The target was a DUF35 domain-containing protein from Actinomycetaceae.

Target sequence: MAPCAGEVVSVDEVAVFRPHPDKPEPSYVWTGFRIVDGVMTATVVGGYDATEYPDGYVNAVDVTVGETLELPHAGRATLLDVMPASAPGAHGTVTFCWEPSPELLSTPSA

Starting nanobody, numbered sequentially along the chain: EVQLVESGGGVVQPGGSLRLSCVASRIIVSRAAMAWYRQTPGNQRDWLATIFPHGYTTYADSVKGRFTVSRDNAKNTVYLQMNSLRPEDTALYYCRDIFYDYWGQGTLVTVSS

Predicted structure:
């Protein structure tokens, strides 16, 4: 059980995660929450507009609990937990450790 | 101004099928994450399905296997094909551009015998 070196974040399925509050990008969603034979998996989609960072968009990358995903120009997300929806009309939730990159944090100062 | 206009709702018997359309203006649906939601009176909007850029699709467990999201890029239109409809699918159905939070006005689906 490794401690999170960044911030622990929980988001509902298809809720928008915006790690930089002052910019519309990057923006991500987590979706496809599932537990199959005890393996917890979710999918990440999103990132930057292709014109700013051509490699800044992740198009449906699967992550299992314990794996770390590098999000180009933004940071690292380590998946900690997946809670699929418990009832019709309810939302599933993922929890991940967010470690922003120095590149993300180096946005122009006010 | 971005507009999303849903159509194709109506009355259908249980076990029947409907296809909903969402025509978009001032956004390009093939570059957007477009989703379908539904709402019954007094309840939150429930997410159903999303189609992402490059064609990835994902579904809520409650509709997986019965509903299919797709798009026609030439018509700038997103579809929801609904099969094996049940009375509990009765709702107002919305399309949404997830990342920019644009919503349509909705189209009503009623499933009853």
């Amino acid at each position: 059980m490794a401690p999170c070196a960044g911030e622990v974040v929980s988001v509902d399925e298809v809720a928008v995660f915006r790690p930089h509050p002052d910019k519309p990008e990057p923006s991500y969603v987590w979706t496809g929450f599932r537990i199959v034979d005890g393996v917890m998996t979710a999918t990440v989609v999103g990132g930057y507009d292709a014109t700013e960072y051509p490699d800044g968009y992740v198009n449906a990358v699967d992550v299992t609990v314990g794996e770390t995903l590098e999000l180009p120009h933004a940071g690292r997300a380590t998946l900690l937990d997946v809670m699929p929806a418990s009832a019709p009309g309810a939302h599933g939730t993922v929890t991940f450790c967010w470690e922003p990159s120095p590149e993300l944090l180096s946005t122009p100062s006010a | 101004e971005v507009q999303l206009v849903e159509s194709g709702g109506g009355v259908v018997q249980p076990g029947g099928s409907l296809r909903l359309s969402c025509v978009a203006s001032r956004i390009i649906v093939s570059r957007a994450a477009m989703a379908w939601y539904r709402q019954t009176p007094g309840n939150q909007r429930d997410w159903l399905a999303t189609i992402f850029p490059h064609g990835y699709t994902t579904y809520a467990d409650s509709v997986k296997g019965r509903f299919t999201v797709s798009r026609d890029n030439a018509k700038n239109t997103v579809y929801l094909q609904m099969n094996s409809l049940r009375p509990e699918d009765t709702a107002l159905y919305y399309c949404r551009d997830i990342f920019y939070d644009y919503w349509g006005q909705g189209t009503l689906v009623t499933v009853s015998s």

All structures and rankings here came from computed predictions of the interface, and no affinity was measured.

Trial 1, P53F, ranked far lower than the starting nanobody. In CDR2, P53 had rested against target Y57, whereas the variant could not be docked reliably. The loop may have lacked room for a bulky aromatic ring here.

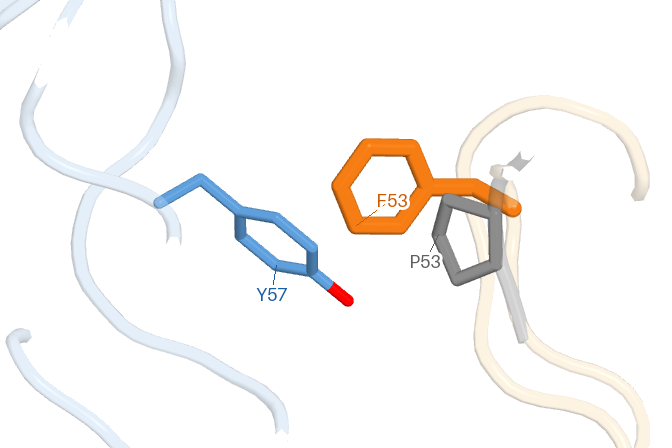
P53F overlaid on the earlier pose beside target Y57, with the old side chain gray, the new one orange and target residues blue. The close-ups each come from a single predicted structure, whose polar contacts are dashed; the text goes by what most predictions agree on, which may be fewer bonds.

Trial 2 combined T50P, P53D and T58K and ranked far lower. These CDR2 residues had, respectively, grazed target V14, contacted target Y57 and hydrogen-bonded to target T31. No dependable pose emerged, and the effects of the new proline and charges could not be separated.

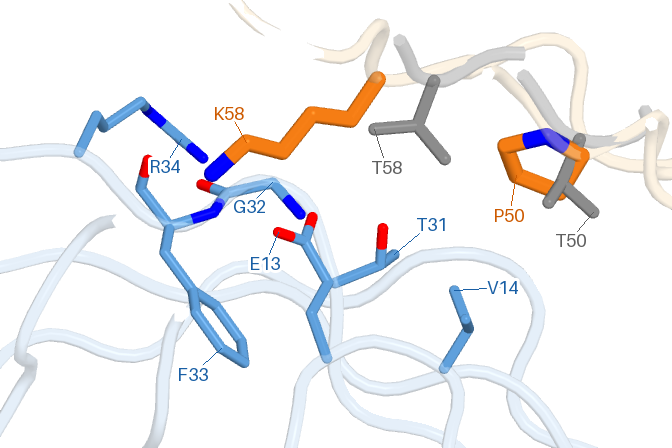
T58K and T50P overlaid on the earlier pose near target E13, V14 and T31.

In trial 3, P53I, Y56F and T58S together ranked far lower. Binder Y56 had lain against target T43, V45 and A60. The swaps removed its hydroxyl, the methyl of T58 and the backbone restraint of P53. With the variant's placement uncertain, none could be singled out.

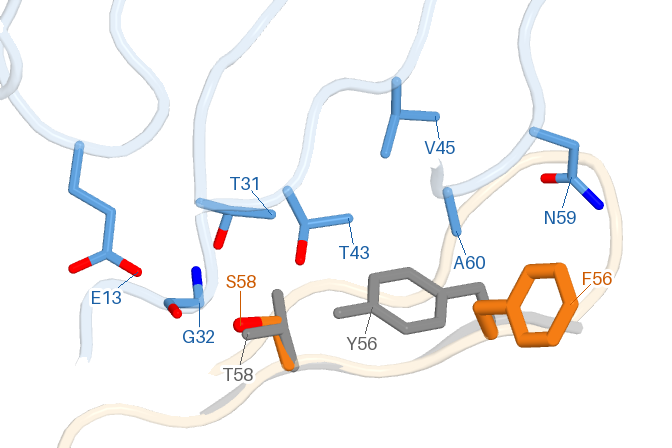
Y56F and T58S overlaid on the earlier pose near target T31, T43, V45 and A60.

Trial 4 made the CDR3 swap I98L, which ranked far lower. I98 had only brushed target V14, V16 and V29, yet its isomer left the complex without a reliable model. Such light contacts did not explain the result, though the branching of isoleucine may have helped shape the loop.

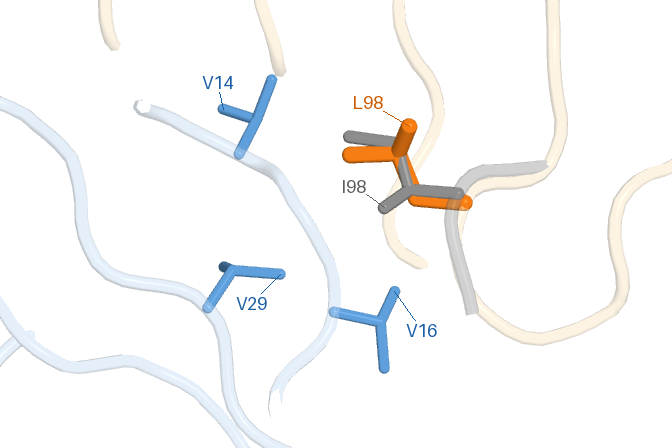
I98L overlaid on the earlier pose beside target V14, V16 and V29.

Y56H, in trial 5, ranked far lower and gave no trustworthy pose. The smaller, more polar histidine ring was probably a poor cover for the largely nonpolar patch formed by target T43, V45 and A60.

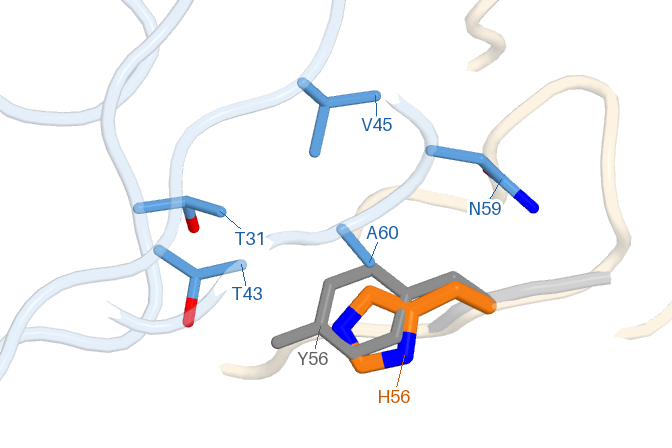
Y56H overlaid on the earlier pose beside target T43, V45 and A60.

Trial 6 brought together F52L, H54Y and Y56F, and the variant ranked far lower. In CDR2, F52 had covered target V29 and V45, and H54 had met target N59. Docking became uncertain. Losing the broad ring over the valines may have contributed, but that swap was not tested alone.

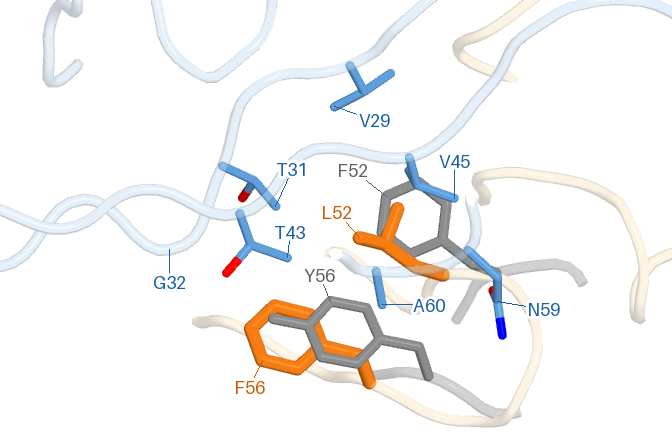
Y56F and F52L with target V29, T43, V45 and A60.

For trial 7, F52L, T58L and Y100W gave a far lower rank. Besides removing the F52 ring, they deleted the hydroxyl that T58 offered target T31 and enlarged a CDR3 residue that had only skimmed target E25. The resulting pose was too uncertain to show which mattered.

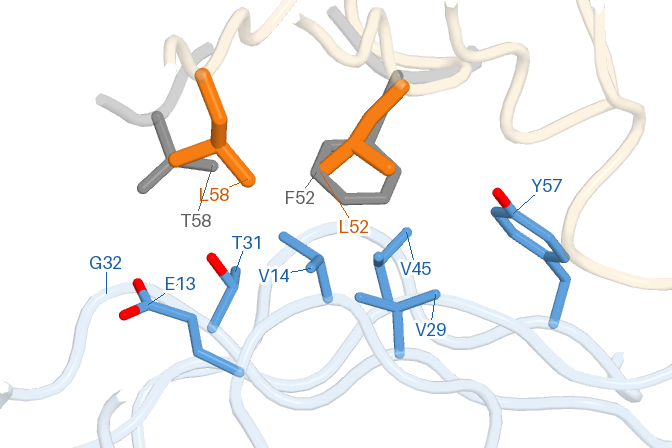
F52L and T58L with target V29, T31 and V45.

Trial 8 introduced Y100R alone, which ranked higher and became the working design. The tyrosine's marginal contact with target E25 gave way to an arginine with no persistent partner, so direct contacts did not explain the gain. A positive charge might have suited this acidic target at longer range.

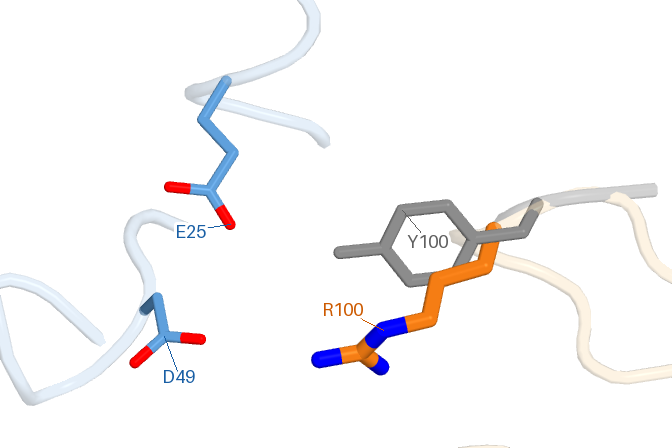
Y100R with target E25 and D49.

Trial 9 added F52M, P53H and F99L and ranked far lower than the working design. F52 had contacted target V29, T31 and V45, while P53 had lightly met target Y57 and N59. In CDR3, F99 had nestled among target V16, S27, Y28, V29 and G46. The variant lacked a reliable pose, perhaps because both phenylalanine rings were gone, although P53H could also have contributed.

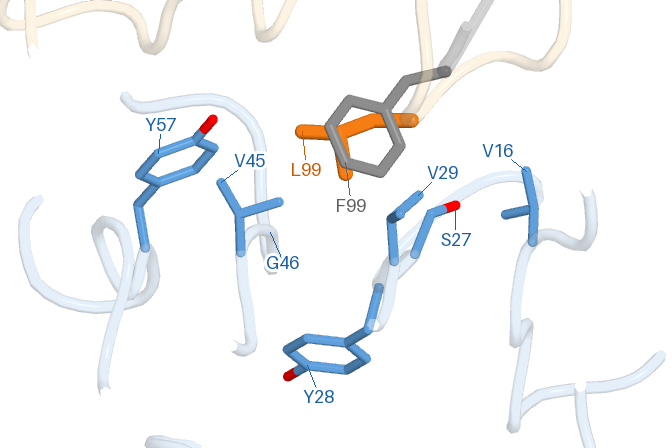
F99L with target V16, S27, Y28, V29 and G46.

In trial 10, Y56L ranked far lower. The tyrosine had sat against target T43 and A60, and with leucine the nanobody could not be placed with certainty. Taken with Y56H, this suggested that the patch needed a broad, flat, mostly nonpolar ring, and that hydrophobicity alone was insufficient.

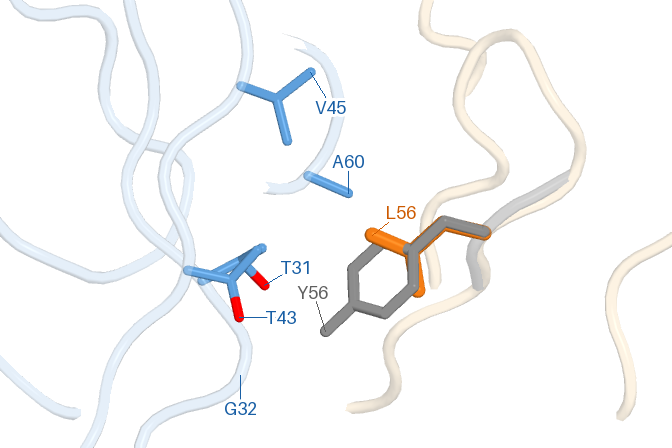
Y56L overlaid on the earlier pose beside target T43 and A60.

Trial 11 combined P53I, H54G and Y56F, ranked far higher and became the working design, retaining R100. I53 sat more fully against target Y57 and formed a backbone hydrogen bond to target N59, plausibly using the amide hydrogen that proline lacks. G54 gave up the histidine's hydrogen bond to N59 and only grazed it, while F56 still covered target T43 and A60.

No single swap could be credited. P53I and Y56F had also appeared in trial 3, there with S58, H54 and Y100, so their effect seemed to depend on context. Glycine may have let the loop bend to seat I53.

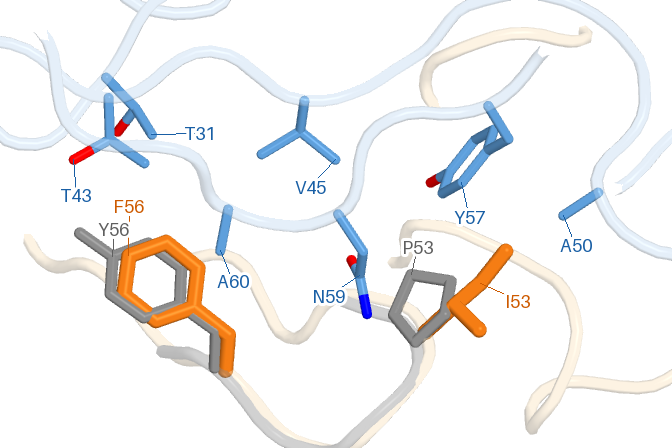
Y56F and P53I with target T43, Y57, N59 and A60.

F99I, in trial 12, ranked lower than the working design. Isoleucine kept most of the ring's partners but exchanged target V16 for V45, and the nanobody shifted. Binder W47, in the framework, lost target E13 and V14, and binder F52 lost target V29. Binder Y37 and N43 instead reached target V14 and G89, respectively, and binder Q44 hydrogen-bonded to target H91. These gains apparently did not offset the losses, suggesting that F99 helped set the orientation.

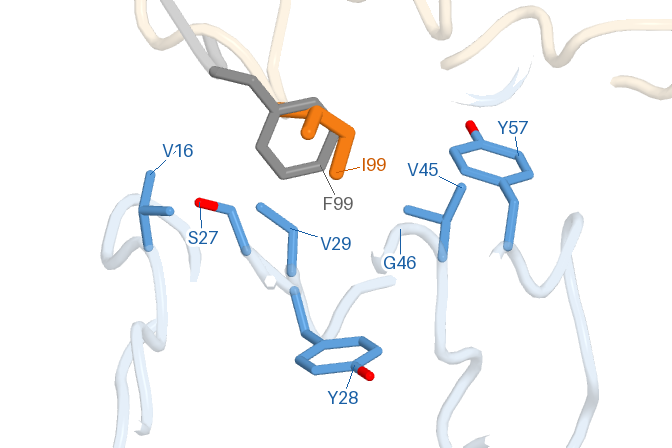
F99I with target V16, S27, Y28, V29 and V45.

Trial 13 tested I53L, which ranked far lower. Leucine preserved both the contact with target Y57 and the backbone hydrogen bond to target N59, and binder F99 gained a backbone hydrogen bond to target R18. The contacts therefore did not account for the drop, which may have reflected a subtler preference for isoleucine's shape.

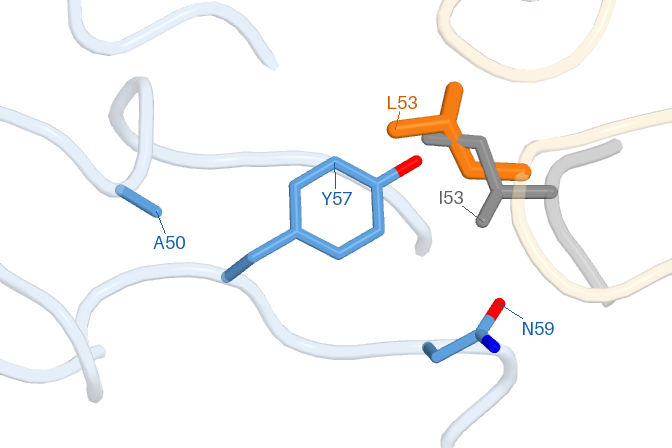
I53L with target A50, Y57 and N59.

With T58I, trial 14 ranked far lower and yielded no dependable pose. Isoleucine shares threonine's branching but is larger and cannot form a side-chain hydrogen bond with target T31. This position probably needed a compact polar group.

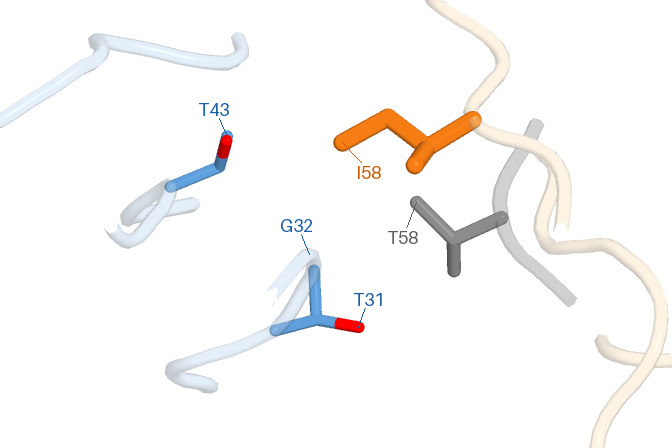
T58I with target T31, G32 and T43.

Trial 15 made the swaps I53P, T58D and F99W, and ranked far lower. Proline still met target Y57 but lost the backbone bond to target N59. D58 hydrogen-bonded to target T31 and the backbone of G32, yet placed its negative charge near target E13. W99 kept target V16, V29 and G46, lost S27 and Y28, reached Y57 and made a backbone hydrogen bond to R18. Binder R31 also gained a salt bridge with target D49. Charge repulsion and the lost contacts may have outweighed these additions, but the swaps were not tested separately.

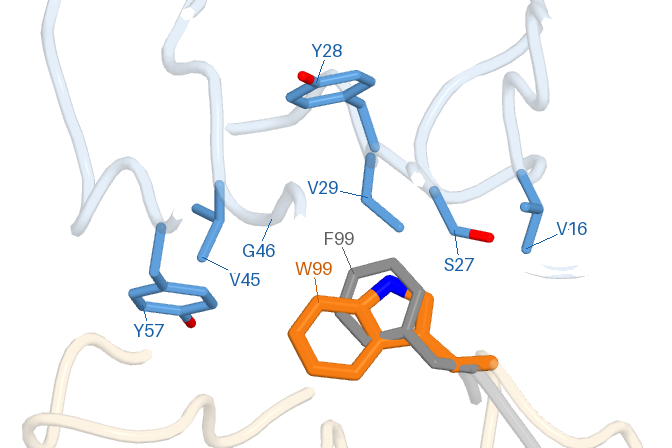
F99W with target V16, S27, Y28, V29 and Y57.

In trial 16, F52L, I53V and F56G ranked far lower. Each shrank a CDR2 side chain, which had faced target V29, T31 and V45, target Y57, and target T43 and A60, respectively. No reliable complex was modelled, plausibly because too much nonpolar surface disappeared at once.

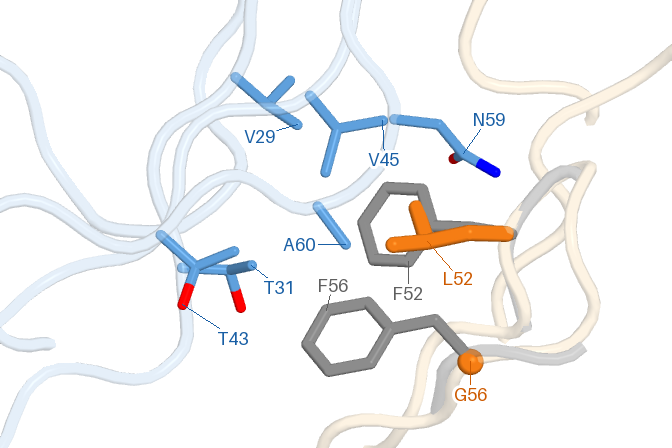
F52L and F56G overlaid on the earlier pose near target V29, T43, V45 and A60.

The best design overall was that of trial 11, carrying P53I, H54G, Y56F and Y100R. It ranked far higher than the starting nanobody, and its interface was predicted with confidence.

Final sequence: EVQLVESGGGVVQPGGSLRLSCVASRIIVSRAAMAWYRQTPGNQRDWLATIFIGGFTTYADSVKGRFTVSRDNAKNTVYLQMNSLRPEDTALYYCRDIFRDYWGQGTLVTVSS

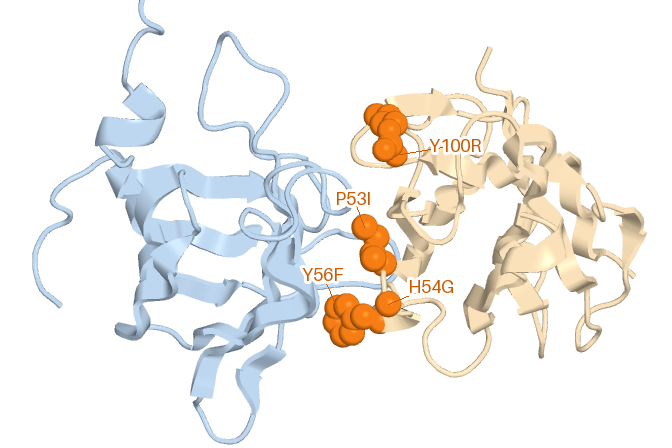
The final complex, with the target pale blue, the binder pale orange and side chains that differ from the start as orange spheres.

Overall, the predictions favored a closely fitted, mostly nonpolar interface built from CDR2 and CDR3. They favored phenylalanine at binder position 99 against target V16, S27, Y28, V29 and G46, and a flat ring such as phenylalanine or tyrosine at 56 over target T43 and A60. Isoleucine at 53, alongside glycine at 54, supplied contact with target Y57 and a backbone bond to N59, while the small, neutral T58 hydrogen-bonded to target T31. Binder F52, over target V29, T31 and V45, and W47, against target E13 and V14, completed the surface, though F52 was changed only in combinations and W47 never. At the margin, arginine was preferred to tyrosine at 100.

The predictions disfavored aliphatic replacements for the interface rings, histidine at 56, phenylalanine at 53, a larger nonpolar residue at 58 and, less certainly, a negative charge near target E13. Even leucine for isoleucine at 53 or 98 ranked far lower, so side-chain shape appeared to matter as much as chemical class.